# Fitting a minibinder to an alkyl sulfatase C-terminal domain

How does a small protein cover a greasy patch while satisfying the charges around it? That is the problem posed by this site on an alkyl sulfatase C-terminal domain-containing protein from Methanomicrobia, where nonpolar helix faces lie beside aspartates and arginines. Every structure and binding outcome here is a computed prediction, not a measurement.

Target sequence: MKITPGGFGAIDDHFVPFMPISDLLRIMAVRLNATKSLDKDMIVALSLTDMKNRAEPSDYSLHIRTGILEALPKEAETAEFTVATDSLVWKNLGLGKLDPHEAVEKGEVTITGGEPEAFYEFLGLFN

Starting binder: SDIKITIEEDPDDDLVIRVRRAFEDEDGNEYYVSNEIYRLEAESKRYLQYILYLFRRFFGDDIEIEYED

Here is the predicted structure of the unmutated complex.
């Protein structure tokens, strides 16, 4: 079965805030389109602005290589760009519940070290 | 296109959950990409049913689940 952004079975909005970021990232690893990402070797830095000064990691290295997403709870040493956003915003983006163009336009997501178009392309690698 | 979840007990008695995703190259040959997504040790093995419920919730009933010895 293919996973369609925003269209896959009802995900209860009450569950999303309680889902650990690690589970979301695992869901994203499954949603990664293997065909589209087979020729990729790129790293994106994720900075969760609401998680700073907490026990949980606030920074993740998102490495896509040969159709696989490896997400590690650490600052990326090199990255194409950095995505800075609230953890709930990130979850909604990863679940296809939030339009990334809208999120950037409203200032809910900040892209540094690259252009927003690179961010849209990155998210477009996920089903 | 196809998503397959495999569950395997490794020599250290952990349950390893992997996702396999299919793709076709330009010549039409079918390949699989596989990676570990969960590793459940001892007491954590009781969470297997919750993880499978979560995957069915997000990916529907069309996921294929395969148990390996």
């Amino acid at each position: 079965m293919k996973i369609t952004p925003g269209g896959f079975g009802a995900i209860d909005d009450h569950f999303v805030p309680f889902m650990p970021i690690s589970d979301l990232l695992r869901i994203m690893a499954v949603r990664l389109n293997a065909t589209k990402s087979l020729d990729k070797d790129m790293i994106v830095a994720l900075s969760l602005t609401d998680m700073k000064n907490r026990a949980e990691p606030s920074d993740y290295s998102l490495h896509i290589r040969t159709g696989i997403l490896e997400a590690l709870p650490k600052e990326a040493e090199t990255a194409e760009f950095t995505v800075a956003t609230d953890s709930l915003v990130w979850k909604n983006l990863g679940l296809g519940k939030l339009d990334p163009h809208e999120a950037v336009e409203k200032g809910e997501v900040t892209i540094t070290g690259g252009e927003p178009e690179a961010f849209y392309e990155f998210l477009g690698l996920f089903n | 296109s196809d998503i397959k979840i495999t569950i395997e007990e490794d020599p250290d008695d952990d349950l390893v959950i992997r996702v396999r995703r299919a793709f076709e190259d330009e010549d039409g040959n079918e390949y699989y990409v596989s990676n570990e997504i969960y590793r459940l040790e001892a007491e954590s093995k009781r969470y297997l049913q919750y993880i499978l419920y979560l995957f069915r919730r997000f990916f529907g009933d069309d996921i294929e689940i395969e148990y390996e010895d």

The 69-residue binder meets the site with three strands and a helix. Each candidate makes two swaps in the current lead, the best binder so far, so neither swap can be judged alone.

## Phe55His and Phe59Ala

Q: On the binder's helix, Phe55 touches target Ile27, and Phe59 covers target Ile27, Val30 and Arg31. Would Phe55His with Phe59Ala change binding?

A: Yes, it is predicted to be far weaker. No reliable pose emerges, perhaps because a polar ring and a methyl group cover this greasy surface poorly.

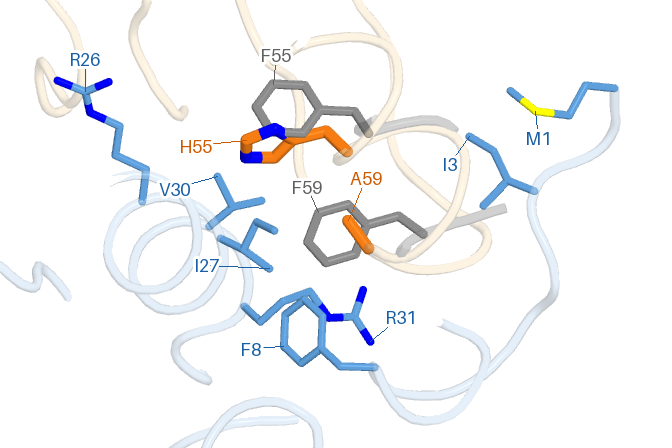
Phe55His and Phe59Ala near target Ile27, Val30 and Arg31, with old side chains gray, new ones orange and target residues blue. Throughout, dashed lines are the polar contacts of just the one model drawn; the text follows the consensus of the predictions, so the two can differ.

## Leu40Ile and Tyr47Arg

Q: Neither Leu40, on the third strand, nor Tyr47, on the helix, steadily touches the target. Would a Leu40Ile, Tyr47Arg candidate beat the current lead?

A: Most likely, yes, and both swaps are carried forward. Neither new residue makes steady contact, but binder Tyr50 gains packing and a hydrogen bond with target Asp23, and binder Ile37 now rests against target Arg26. The benefit may be indirect.

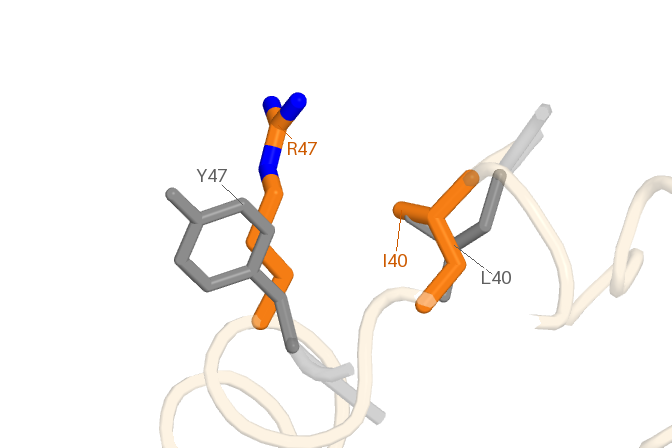
Leu40Ile and Tyr47Arg, with no target residue close enough to draw.

## Tyr38Ile and Leu54Phe

Q: Third-strand Tyr38 hydrogen-bonds to target Asp23 and leans on target Arg26; helix residue Leu54 touches target Phe15 and Asp23. Suppose Tyr38Ile and Leu54Phe are introduced. What happens?

A: Binding would probably weaken greatly, with no dependable pose. Isoleucine offers the charged pair nothing polar, and phenylalanine may crowd the helix face.

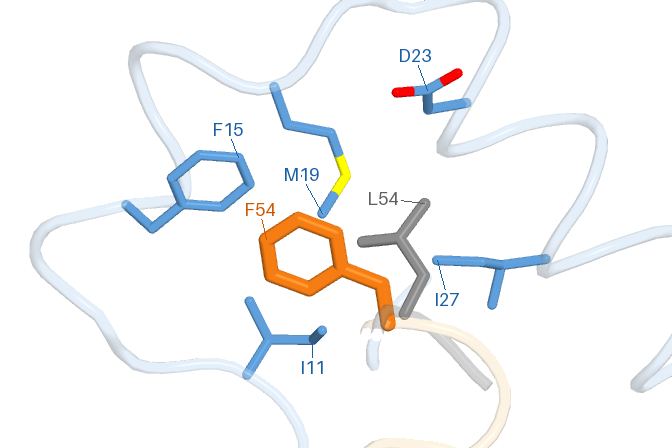
Leu54Phe near target Phe15, Met19, Asp23 and Ile27.

## Tyr38His and Phe58Met

Q: Tyr38 meets target Asp23 and Arg26, while Phe58, on the helix, nestles among target Met19, Ile27 and Leu95. Would Tyr38His with Phe58Met alter binding?

A: Yes, predicted binding drops sharply and the pose becomes uncertain. Histidine may suit the charged pair poorly, or flexible methionine may fail to replace a flat ring.

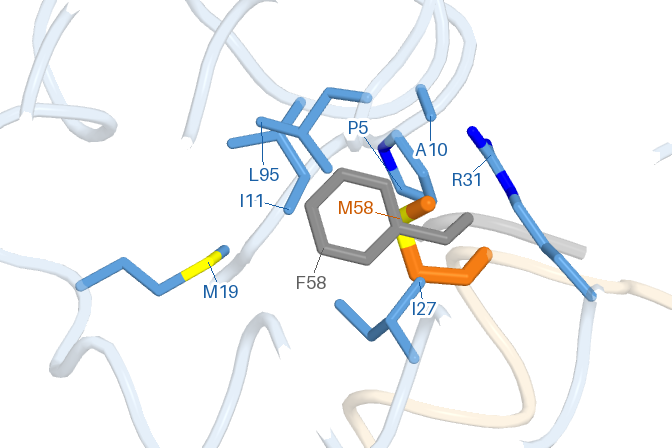
Phe58Met among target Ile11, Met19, Ile27 and Leu95.

## Leu54Gln and Arg57Glu

Q: Leu54 touches target Phe15 and Asp23, and Arg57, a helical turn away, forms a salt bridge with target Asp12. Would Leu54Gln with Arg57Glu outdo the current lead?

A: Probably not; it falls far short, without a convincing pose. Glutamine brings polarity to a largely oily spot, and glutamate may repel target Asp12.

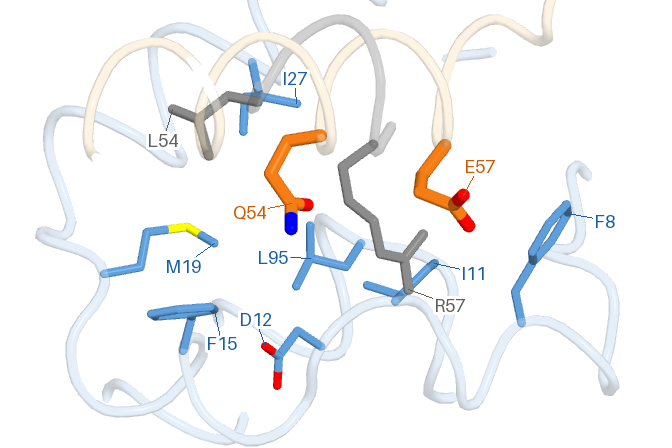
Leu54Gln and Arg57Glu near target Asp12, Phe15 and Met19.

## Ser34Asn and Phe59Ala

Q: Third-strand Ser34 grazes target Ile68, and Phe59 spans target Ile27, Val30 and Arg31. What follows from Ser34Asn and Phe59Ala?

A: Binding is expected to weaken greatly. Asn34 makes no steady contact and Ala59 reaches only target Val30. The binder shifts, and its Arg21 loses a hydrogen bond to the backbone of target Leu32. Two poor candidates sharing Ala59 suggest that the ring matters.

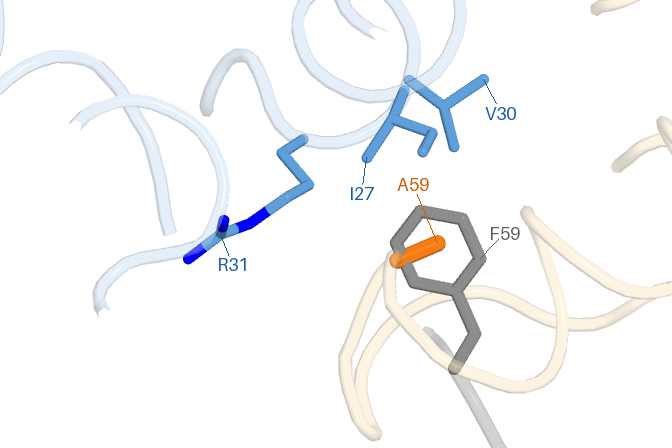
Phe59Ala beside target Ile27, Val30 and Arg31.

## Tyr38Glu and Arg57Lys

Q: Tyr38 contacts target Asp23 and Arg26, and Arg57 pairs with target Asp12. Would Tyr38Glu with Arg57Lys bind any differently?

A: Yes, more weakly in the prediction. Glu38 gains a salt bridge to target Arg26, but Lys57 only brushes target Gly7 and Phe8. The pose shifts and binder Ile37 and Tyr50 lose packing, which may outweigh the new bridge.

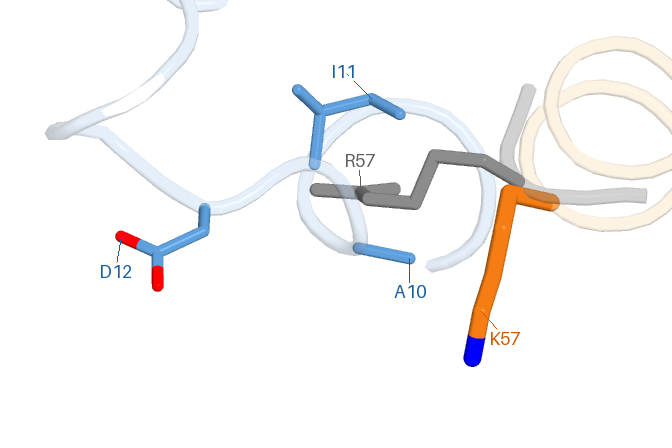
Arg57Lys near target Ala10, Ile11 and Asp12.

## Tyr31Phe and Phe58Tyr

Q: Third-strand Tyr31 rests on target Leu38, and Phe58 on target Met19, Ile27 and Leu95. Would Tyr31Phe with Phe58Tyr beat the current lead?

A: Probably not; it is computed to be far worse, with no trustworthy pose. One possible reason is that tyrosine's hydroxyl lengthens residue 58 beyond what its pocket accepts.

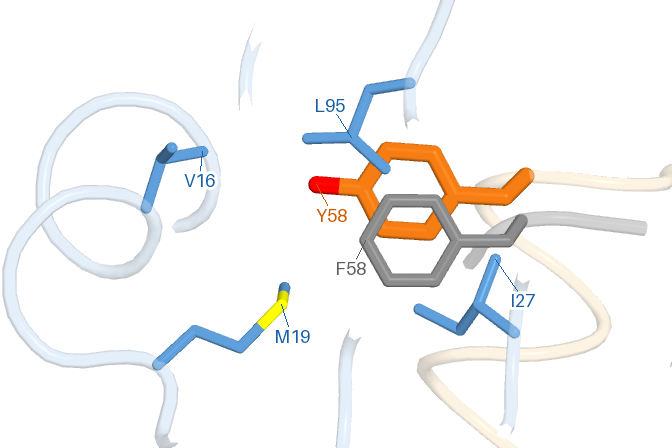
Phe58Tyr among target Val16, Met19, Ile27 and Leu95.

## Phe23Tyr and Tyr50Met

Q: The binder's second-strand Phe23 touches target Ala34 and Leu38. Its helix residue Tyr50 touches target Phe15 and hydrogen-bonds to target Asp23. Suppose Phe23Tyr and Tyr50Met are made. What happens?

A: Binding would probably weaken greatly, and no firm pose appears. Methionine cannot supply that hydrogen bond, while the added hydroxyl may suit nonpolar neighbors poorly.

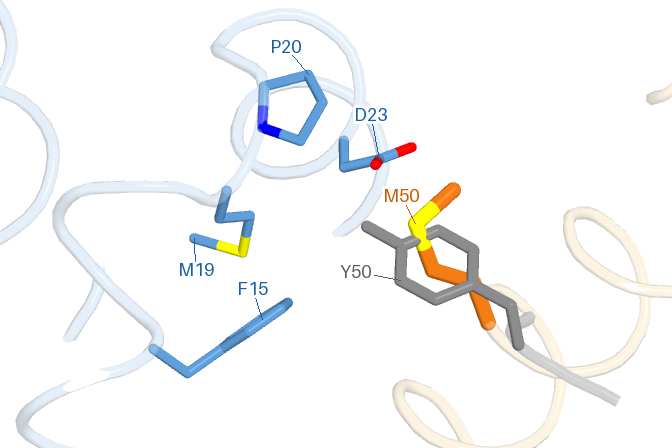
Tyr50Met, laid onto the earlier design's pose, near target Phe15, Pro20 and Asp23.

## Glu26Asp and Val33Gly

Q: The binder's loop residue Glu26 has no steady partner, while third-strand Val33 lies against target Ile68. Would Glu26Asp with Val33Gly change binding?

A: Yes, the prediction is much weaker, with the pose unresolved. Glycine removes a packing side chain and may loosen the strand.

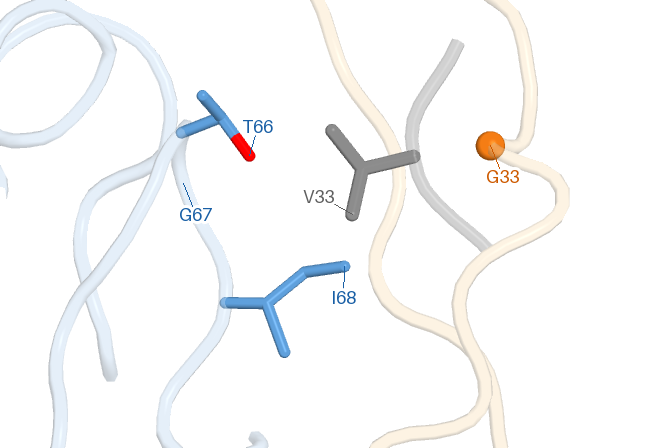
Val33Gly, laid onto the earlier design's pose, beside target Thr66, Gly67 and Ile68.

## Arg57Met and Phe58His

Q: Arg57 pairs with target Asp12, and Phe58 sits among target Met19, Ile27 and Leu95. Would Arg57Met with Phe58His beat the current lead?

A: Probably not; they come out about even, and the lead stays. Met57 skims target Phe8, Ala10 and Ile11, while His58 fits against target Ile11, Ile27 and Leu95. The salt bridge seems dispensable, and a compact ring may be enough at 58.

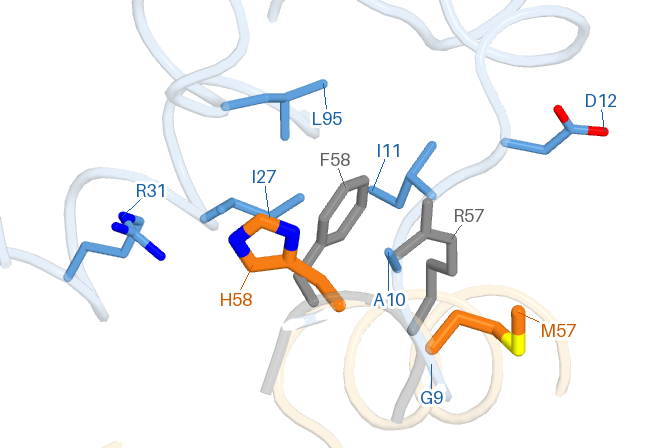
Arg57Met and Phe58His near target Ile11, Asp12, Ile27 and Leu95.

## Glu26Lys and Leu54Trp

Q: Binder Glu26 makes no lasting contact, and Leu54 touches target Phe15 and Asp23. What follows from Glu26Lys and Leu54Trp?

A: Predicted binding falls steeply. Lys26 finds no partner, Trp54 only grazes target Asp23, and binder Arg57 loses its salt bridge. Tryptophan may be too bulky to seat here.

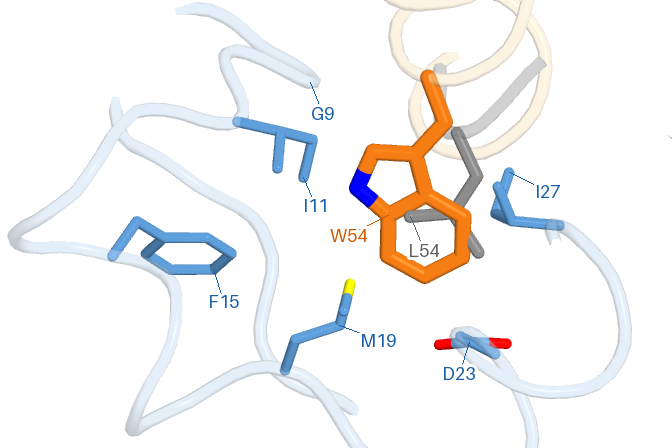
Leu54Trp near target Phe15, Met19, Asp23 and Ile27.

## Gln49Ala and Arg57Phe

Q: On the helix, Gln49 has no steady target contact, and Arg57 bridges to target Asp12. Would Gln49Ala with Arg57Phe bind any differently?

A: Yes, more strongly in the prediction, and this becomes the current lead. Ala49 stays clear of the target, while Phe57 settles against target Phe8, Gly9 and Phe15. Aromatic packing plausibly repays the loss of the salt bridge.

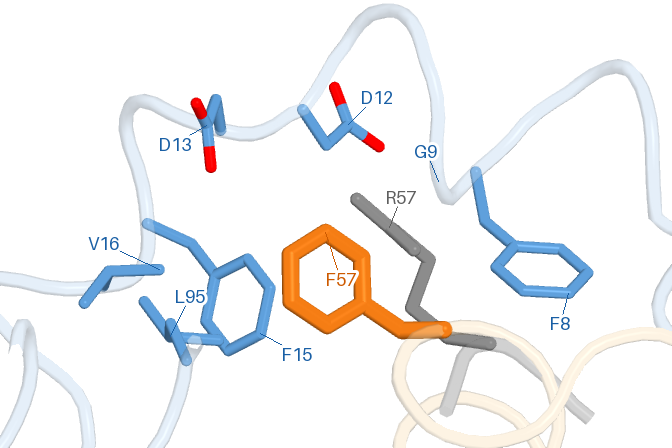
Arg57Phe beside target Phe8, Gly9, Asp12 and Phe15.

## Tyr38Asp and Tyr53Trp

Q: Tyr38 contacts target Asp23 and Arg26, and helix residue Tyr53 touches target Phe8. Would Tyr38Asp with Tyr53Trp beat the current lead?

A: Most likely, yes, so both swaps are kept. Asp38 forms a salt bridge with target Arg26, and Trp53 lies on target Phe15. Binder Leu54 and Phe58 extend their nonpolar contacts, though binder Ile37 and Phe55 lose some. Glu38 made the same bridge in a weaker candidate, so the shorter acid or the accompanying swaps may explain the difference.

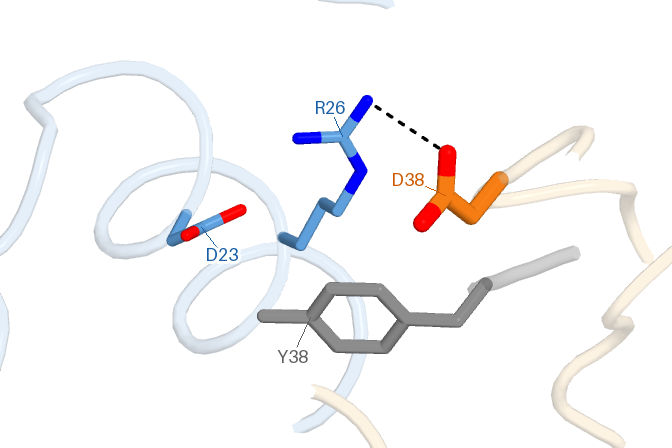
Tyr38Asp beside target Asp23 and Arg26.

## Tyr32Arg and Ser44Thr

Q: Neither third-strand Tyr32 nor loop residue Ser44 steadily touches the target. Suppose Tyr32Arg and Ser44Thr are introduced. What happens?

A: Binding would probably weaken. Both positions remain out of contact. Binder Arg21 gains hydrogen bonds to the target backbone, while binder Ile3 and Val19 leave target Val30. The contacts do not show why these swaps cause that.

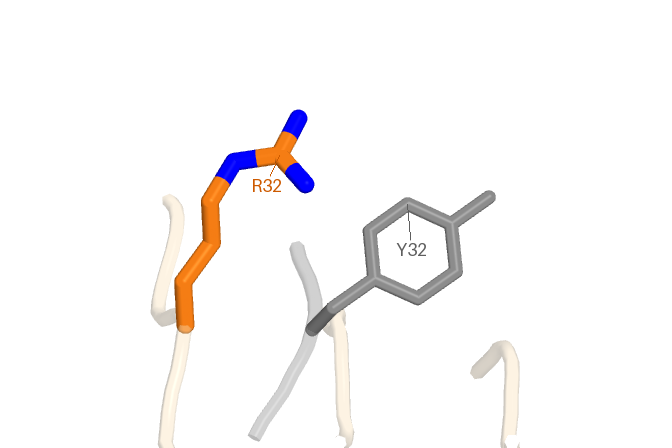
Tyr32Arg, with no target residue close enough to draw.

## Arg21Met and Phe59Trp

Q: Second-strand Arg21 rests on target Val30 and hydrogen-bonds to the backbone of target Leu32 and Gly67. Phe59 now touches target Ile3, Ile27, Val30 and Arg31. Would Arg21Met with Phe59Trp alter binding?

A: Yes, it is predicted to be far weaker, with no credible pose. Methionine cannot donate those hydrogen bonds, and tryptophan may overfill its niche.

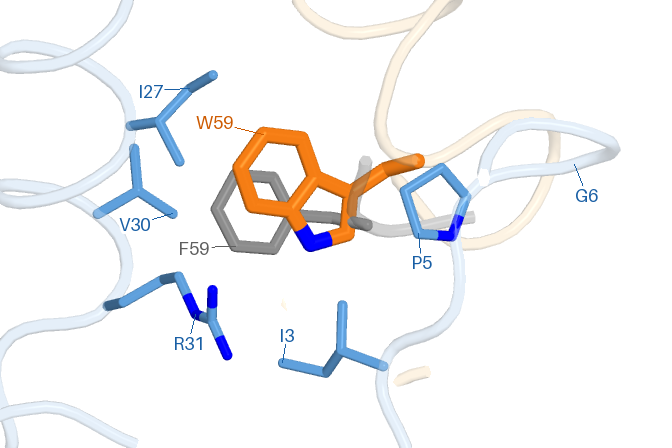
Phe59Trp near target Ile3, Ile27, Val30 and Arg31.

## Arg21Gln and Asp62Glu

Q: Arg21 holds the backbone of target Leu32 and Gly67, while loop residue Asp62 has no steady partner. Would Arg21Gln with Asp62Glu outdo the current lead?

A: Probably not; it falls well short. Glu62 makes no steady contact. Gln21 keeps the bond to target Leu32 and touches target Ala34, but misses target Gly67. Binder Ile37 also loses its backbone hydrogen bond to target Arg26. Arginine's reach and multiple donors may hold the sheet in place.

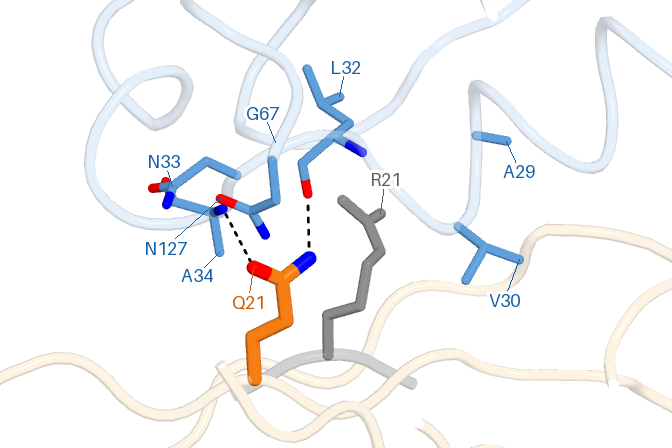
Arg21Gln near target Val30, Leu32, Ala34 and Gly67.

## Ile37Trp and Tyr50Arg

Q: Third-strand Ile37 hydrogen-bonds through its backbone to target Arg26. Tyr50 touches target Phe15 and hydrogen-bonds to target Asp23. What follows from Ile37Trp and Tyr50Arg?

A: Binding would probably weaken greatly. Trp37 leans on target Arg26 without the hydrogen bond. Arg50 bridges to target Asp23 but leaves target Phe15, and binder Arg47 loses the bridge it has formed with that aspartate. The two arginines may be competing.

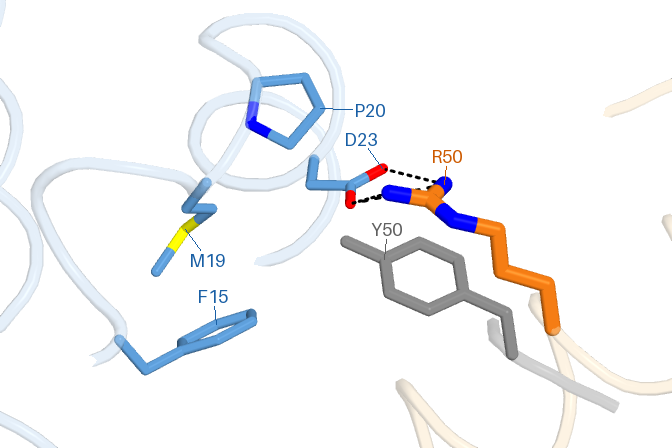
Tyr50Arg near target Phe15, Pro20 and Asp23.

## What this target wants

The best design carries Tyr38Asp, Leu40Ile, Tyr47Arg, Gln49Ala, Tyr53Trp and Arg57Phe. It is predicted to bind far better than the starting binder, with a confidently modelled interface.

Final binder: SDIKITIEEDPDDDLVIRVRRAFEDEDGNEYYVSNEIDRIEAESKRRLAYILWLFRFFFGDDIEIEYED

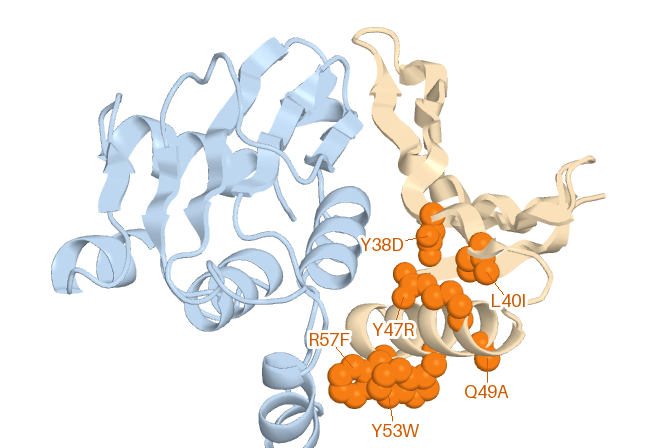
The whole final complex, with the target pale blue, the binder pale orange and side chains that differ from the start as orange spheres.

Since all swaps came in pairs, preferences at single positions are inferences. The predictions favor an aromatic binder helix, with Trp53 and Phe57 over target Phe15 and Phe8, and Phe55, Phe58 and Phe59 around target Ile27 and Val30. Leucine suits position 54 between them. On the binder's strands, they favor nonpolar Phe23 and Val33 against target Ala34, Leu38 and Ile68.

At the polar rim, they favor binder Arg21 bonding to the target backbone, binder Asp38 and the Ile37 backbone meeting target Arg26, and binder Arg47 and Tyr50 meeting target Asp23.

They argue against larger or polar residues at binder position 54, a longer ring or flexible chain at 58, shrinking or enlarging Phe59, stripping Val33, and replacing Arg21 or Tyr50. A new salt bridge appears to be a poor trade when it costs packing.